# Nanobody variants against an Actinomycetes DUF2442 domain-containing protein

Target, a DUF2442 domain-containing protein from Actinomycetes: MPLQHGAYVPNALLGRLVGFRLYSVEFVMDYVQLRFDGPTDDMPVLNCDVFPVVETPTSLIAPGQVGYADALRAFIPGHVVATVEETGRGLRIEFDEGAICLHPKVDEVLGPEIALLSGFRDGRCMCWRPGEESFEDLV

Starting nanobody, numbered sequentially along the chain: EVQLVESGGGLVQPGRSLTLSCAASGFSITNYLTGWYRQAPGKQRELVAAISSTGRSYADSVKGRFTISRDNAKNSIYLQMNSLRPEDTALYYCAALDITGDGDDYWGQGTQVTVSS

Co-folded model of the target and the binder:
């Protein structure tokens, strides 16, 4: 499926998740989909082609650790309170008591893409790739 | 009784400024993600600005022109809108979204802002 590339401004699209509720976490083969609903008619989906790290008030929980799926589940049905997108930090989706963080090491990226955000009704989408935009530090 | 009541909307010329206010009653805004959404005719509702205890967020189209603020003592949220453009014309809604996931979200009735010569 062709991916739509819009003009890139850090956090412009990711920041639109603020106010949306994490509705569903789907483990799909070798990636995770985060699905949101909320205050508008948009149905955003963040496809994480590399599994994110979960930040809790007390710890970081990486993919493969005991409790990882439970840690993701704990954000449902929380609202996104803030987002960060910047080189050196990657993508960060903040909730009341924690965050979902996507900043893989270069050897953890096994395909051409890190993440895809889509599902806004205006058709805007963003695909993040290693070596580009807010992941230019991954060489 | 829980209420969010917007005020401060009106008709203004392009380039002018306007301040929206939202007074909350029946609950404390401290533990909410509060903010402003807008809906123009024929368009879907969109986030304008949001504020919580951890920071502020703005839609890209208003960044640098609009400022959200919150006064917990007055239980009120404000939106300062500078350099208004015709495309800012919309019905503006105040919202308080429960950040814990266990409670209800609250919405105001909306206040109209019209930017026109």
């Amino acid at each position: 499926m062709p991916l739509q590339h819009g003009a890139y401004v850090p956090n412009a699209l990711l920041g639109r998740l603020v106010g949306f509720r994490l509705y569903s976490v789907e483990f799909v083969m070798d990636y995770v989909q985060l699905r949101f609903d909320g205050p508008t008619d948009d149905m955003p989906v963040l496809n994480c082609d590399v599994f994110p790290v979960v930040e809790t008030p007390t710890s970081l929980i990486a993919p493969g650790q005991v409790g990882y799926a439970d840690a993701l589940r704990a954000f449902i049905p929380g609202h996104v309170v803030a987002t960060v997108e910047e080189t050196g930090r990657g993508l960060r989706i903040e909730f009341d008591e924690g965050a979902i963080c996507l900043h893989p090491k270069v050897d953890e990226v096994l395909g051409p893409e890190i993440a895809l955000l889509s599902g806004f009704r205006d058709g805007r989408c963003m695909c993040w790739r290693p070596g580009e935009e807010s992941f230019e530090d991954l060489v | 009784e829980v209420q969010l009541v917007e005020s401060g909307g009106g008709l203004v010329q392009p380039g002018r400024s306007l301040t929206l206010s939202c007074a909350a009653s029946g609950f404390s805004i401290t533990n909410y993600l509060t903010g402003w959404y807008r809906q123009a005719p024929g368009k879907q509702r969109e986030l304008v600005a949001a504020i919580s205890s951890t920071g502020r967020s703005y839609a890209d189209s208003v960044k640098g022109r609009f400022t959200i603020s919150r006064d917990n003592a007055k239980n009120s949220i404000y939106l300062q809108m500078n350099s208004l453009r015709p495309e800012d014309t919309a019905l503006y809604y105040c919202a308080a979204l429960d950040i814990t996931g266990d409670g209800d979200d609250y919405w105001g009735q909306g206040t109209q802002v019209t930017v026109s010569s």

All structures and binding outcomes here were predicted by computer, and none was measured.

Design 1. The binder was changed from S to W's smaller, acidic counterpart in neither shape nor chemistry but simply from S to D at position 57, in CDR2. What this did, basically, was reduce predicted binding sharply. S57 had rested against target V18, and the variant could not be placed reliably on the target. A negative charge was probably costly beside that nonpolar side chain. The start remained the running best.

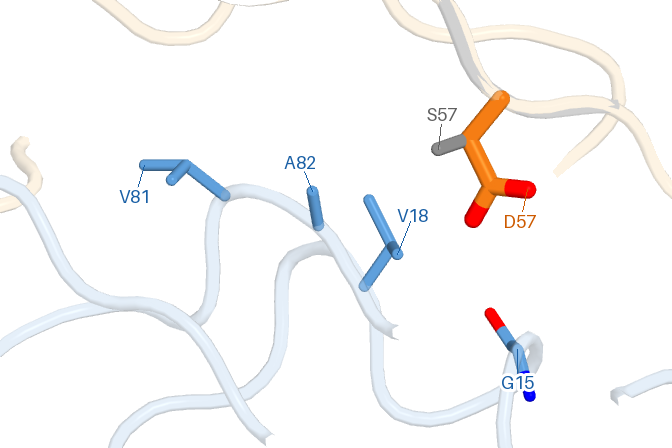
S to D at binder position 57, overlaid on the earlier pose, with the old side chain gray, the new one orange and target G15, V18, V81 and A82 blue. The close-ups each come from a single predicted structure, whose polar contacts are dashed; the text follows the consensus of the predictions, so the two can differ.

Design 2. Once L was changed to R at position 33, in CDR1, the binder was predicted to grip the target far more loosely than the running best. L33 had made a hydrophobic contact with target V81. No dependable complex emerged with arginine, whose long, charged side chain likely suited that spot poorly.

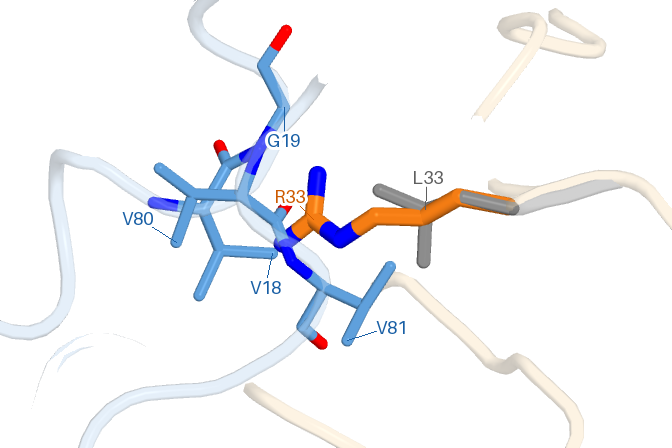
L to R at position 33, overlaid on the earlier pose, with target V18, G19, V80 and V81.

Design 3. For predicted binding, T to N at position 54 together with S to L at position 57 was strongly detrimental. In CDR2, T54 had grazed target V81 and S57 had lain against target V18. The variant's placement was uncertain. Leucine may have been too bulky, but the two effects could not be separated.

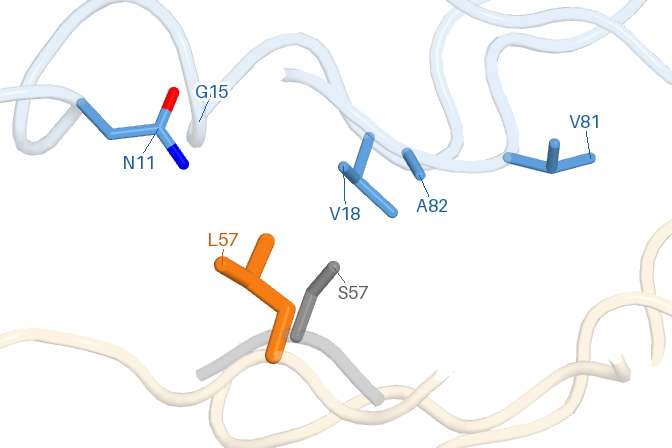
S to L at position 57, with target N11, G15, V18, V81 and A82.

Design 4. What I to L at position 99 and D to R at position 105 did together was reduce predicted binding. In CDR3, I99 had contacted target V81 and D96, while D105 had hydrogen-bonded to target H79. The new contacts were unresolved. Losing the acidic partner of that histidine was a plausible cause, though this pair did not isolate it.

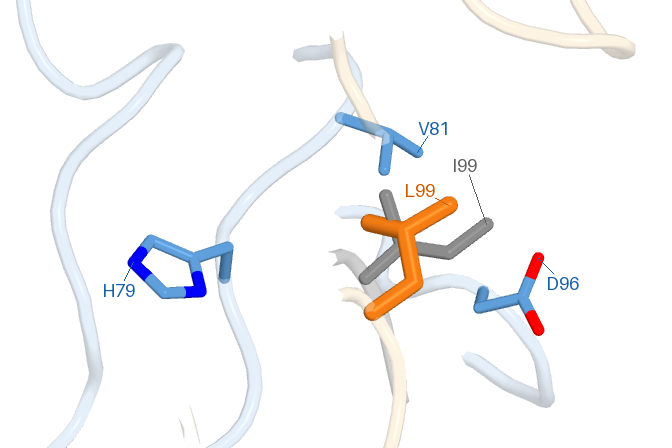
I to L at position 99, with target H79, V81 and D96.

Design 5. With T changed to Y at position 100, in CDR3, the binder was expected to hold the target more loosely than the running best. T100 had only brushed target D96, and the variant had no trustworthy placement. The aromatic ring may have been hard to accommodate at this edge of the interface.

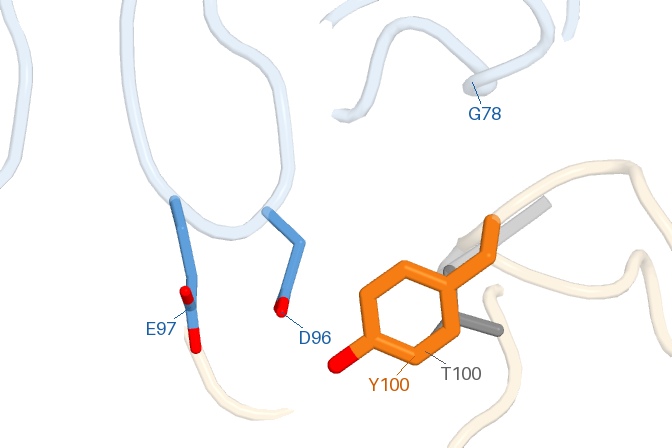
T to Y at position 100, with target G78, D96 and E97.

Design 6. For modelled binding, G to M at position 101, in CDR3, was highly detrimental. G101 had lightly touched target P77, and no clear binding mode was found with methionine. Glycine takes little room and allows unusual backbone angles, and the loop may have needed either property.

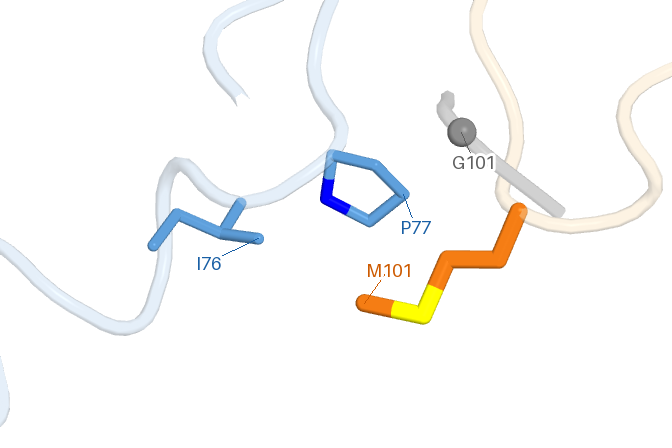
G to M at position 101, with target I76 and P77.

Design 7. What D to Q at position 105 did was cut predicted binding severely. D105 had formed a hydrogen bond with target H79, and the variant's contacts could not be established. Glutamine can also form hydrogen bonds, but it is longer and neutral, which suggested that aspartate's reach or charge mattered.

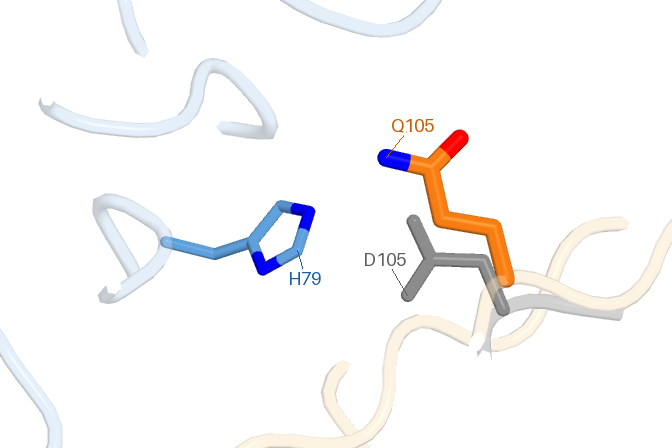
D to Q at position 105, overlaid on the earlier pose, with target H79.

Design 8. Once N was changed to D at position 31, in CDR1, the binder was predicted to grip about as tightly as the running best. Neither residue kept a consistent contact with the target, which probably explained why the added charge was tolerated. The change was not kept.

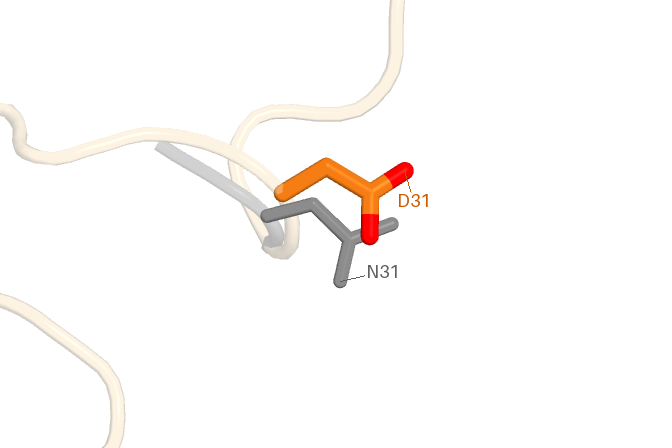
N to D at position 31, with no target residue near enough to draw.

Design 9. For predicted binding, I to R at position 99 combined with G to V at position 101 was very harmful. I99 had sat against target V81 and D96, and G101 had skimmed target P77. Arginine might have paired with target D96, but no reliable complex supported that. Lost hydrophobic contact, a crowded loop or both could have been responsible.

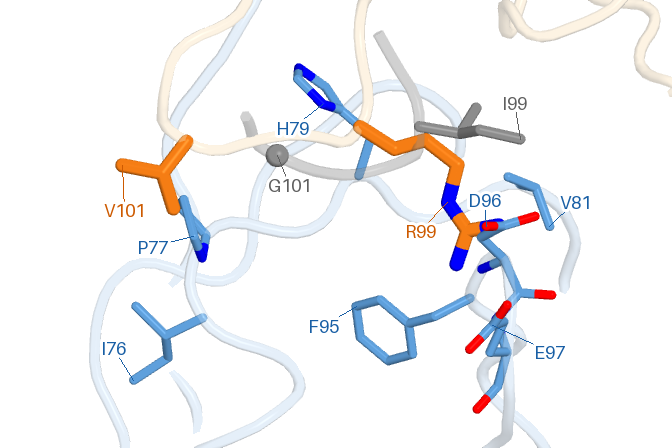
I to R at position 99 and G to V at position 101, overlaid on the earlier pose, with target residues including P77, H79, V81 and D96.

Design 10. What G to A at position 55 did, basically, was boost predicted binding. In CDR2, G55 had made no lasting target contact, whereas A55 lightly touched target V81 and A82. Elsewhere, binder R45 lost its hydrogen bond to the backbone of target P39. The methyl group may have compensated by adding nonpolar contact or steadying the loop. This became the running best.

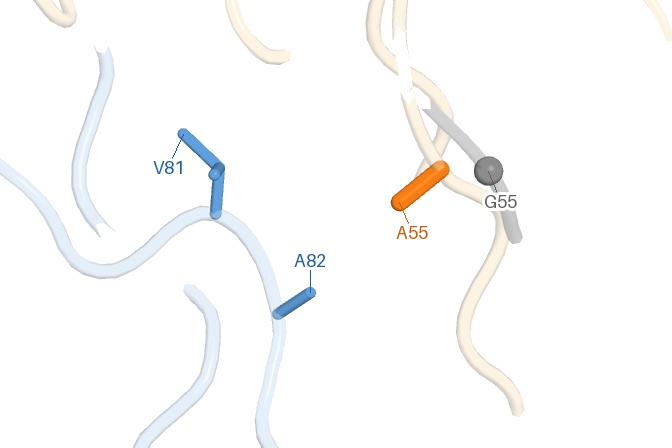
G to A at position 55, with target V81 and A82.

Design 11. After L was changed to V at position 33, the binder's predicted grip was far looser than that of the running best. L33 had leaned on target V81, and the variant's position was uncertain. Valine is also hydrophobic but shorter, so the contact seemed to depend on leucine's length and shape.

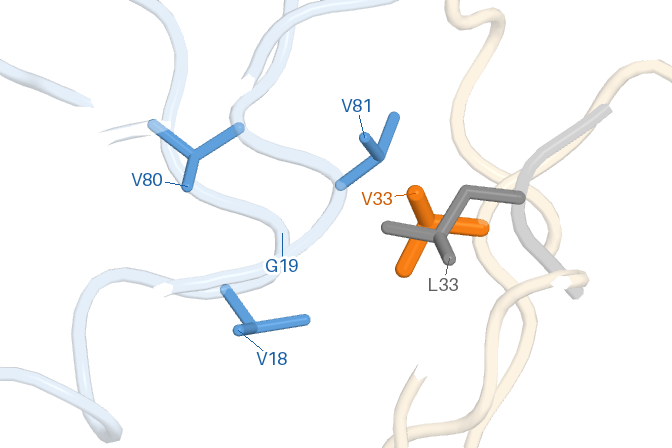
L to V at position 33, with target V18, G19, V80 and V81.

Design 12. For computed binding, L to F at position 33 with L to H at position 97 was strongly detrimental. L33 had met target V81, and L97, in CDR3, had nestled against target G19 and H79. No convincing arrangement was obtained. Flat rings may have fitted poorly where the leucines had been, though neither change could be blamed alone.

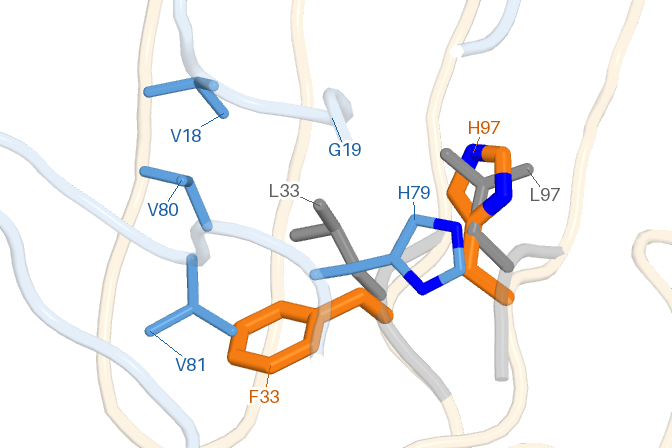
L to F at position 33 and L to H at position 97, overlaid on the earlier pose, with target V18, G19, H79, V80 and V81.

Design 13. What D to H at position 98, in CDR3, did was boost predicted binding greatly. Both residues made the same backbone hydrogen bond to target H79, so the contacts did not explain the gain. Removing a negative charge from an acidic loop that approached target D96 was one possible reason. This became the running best, carrying A55 and H98.

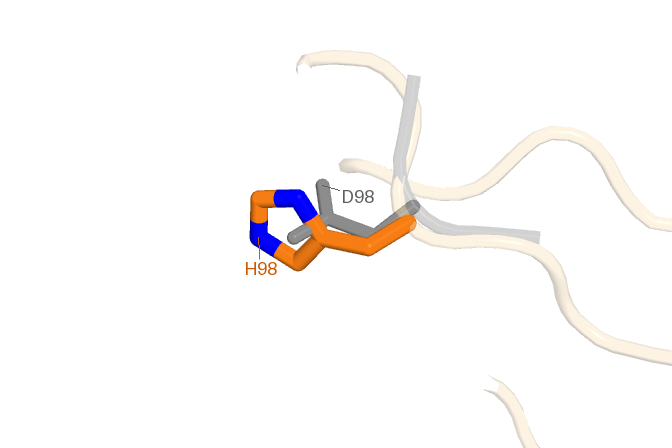
D to H at position 98, with no target residue near enough to draw.

Design 14. Once L was changed to N at position 97, the binder was expected to hold on far more weakly than the running best. L97 had fitted against target G19 and H79, and the variant could not be positioned with confidence. The smaller, polar asparagine probably could not replace that nonpolar contact.

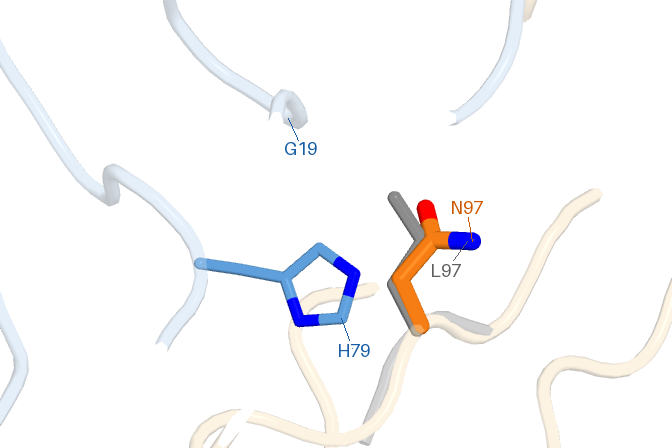
L to N at position 97, overlaid on the earlier pose, with target G19 and H79.

Design 15. For predicted binding, G to R at position 101 was severely detrimental. In the running best, G101 had made glancing contact with target P77, G78 and H79, while arginine's contacts were unresolved. As with methionine, the side chain may have crowded the target or distorted the loop.

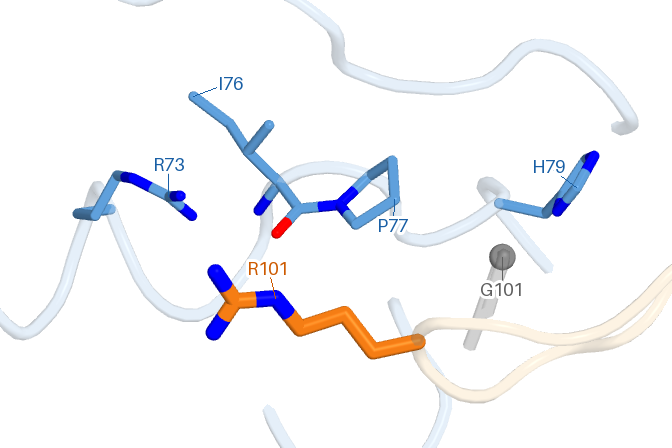
G to R at position 101, with target R73, I76, P77 and H79.

Design 16. What T to S at position 100 did, basically, was leave predicted binding as it was. T100 had brushed target P77, G78 and D96, and S100 retained the first two. Set beside the tyrosine result, this suggested that a small side chain sufficed here. The running best kept threonine.

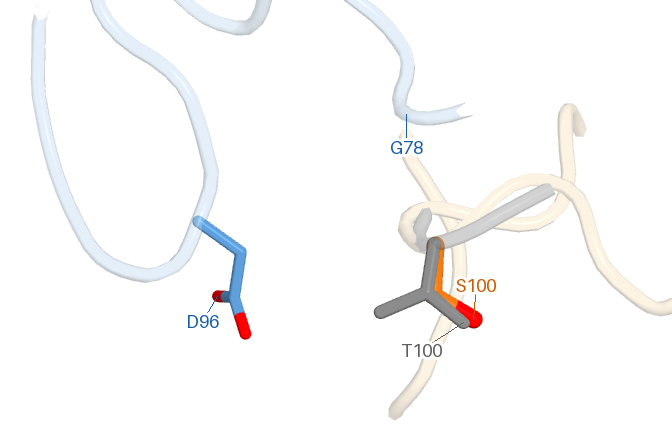
T to S at position 100, with target G78 and D96.

Design 17. With S changed to T at position 52, in CDR2, the binder was predicted to grip more loosely than the running best. S52 had only just reached target V81, whereas T52 sat firmly against it, and binder L33 gained a contact with target G19. These added contacts did not account for the decline, and serine stayed.

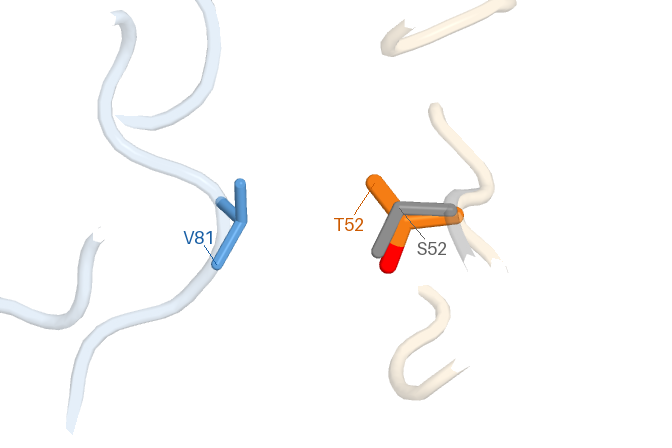
S to T at position 52, with target V81.

Design 18. For predicted binding, R to I at position 56 together with I to L at position 99 was beneficial. Position 56, in CDR2, had no consistent target contact before or after. L99 kept I99's backbone-to-backbone hydrogen bond with target H79 and its contact with target D96, but left target V81, against which binder A55 now settled more fully. A small shift in CDR2 may have helped, but neither change was tested alone. Both were carried forward.

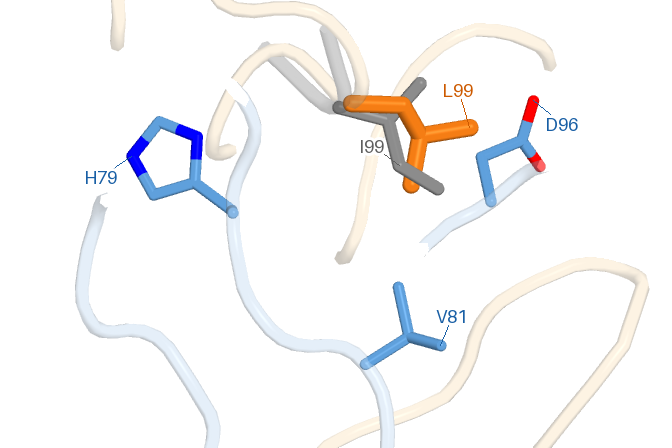
I to L at position 99, with target H79, V81 and D96.

The best overall was design 18, which carried A55, I56, H98 and L99 and was predicted to bind far better than the start: EVQLVESGGGLVQPGRSLTLSCAASGFSITNYLTGWYRQAPGKQRELVAAISSTAISYADSVKGRFTISRDNAKNSIYLQMNSLRPEDTALYYCAALHLTGDGDDYWGQGTQVTVSS

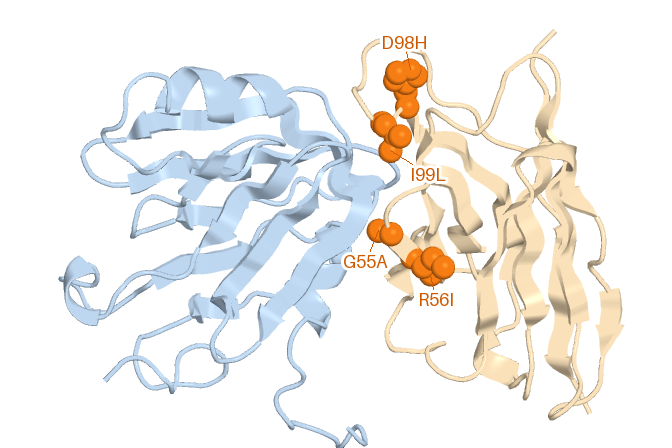
The whole final complex, with the target pale blue, the binder pale orange and the side chains that differ from the start as orange spheres.

The final interface was modelled with confidence and centred on target V18, H79 and V81. Binder L33 and A55 lay against target V81, while S57 hydrogen-bonded to its backbone and contacted target V18. Target H79 was held by binder L97, by a hydrogen bond from D105 and by backbone hydrogen bonds from H98 and L99. In the binder's framework, which was never varied, Y37 and W107 met target P39, and R45 again bonded to that proline's backbone. Binder Q44, L47 and D60 contacted target R121, V18 and A12, respectively.

In the binder, the predictions favored leucine at 33 and 97, aspartate at 105 and histidine over aspartate at 98. They also favored small residues close to the target: serine at 52 and 57, alanine at 55, threonine or serine at 100 and glycine at 101. Isoleucine at 56 and leucine at 99 were supported only as a pair. The predictions argued against a charged or shorter side chain at 33, an acid at 57, a polar residue at 97, added bulk at 52, 100 or 101, and giving up the aspartate that bonded to target H79.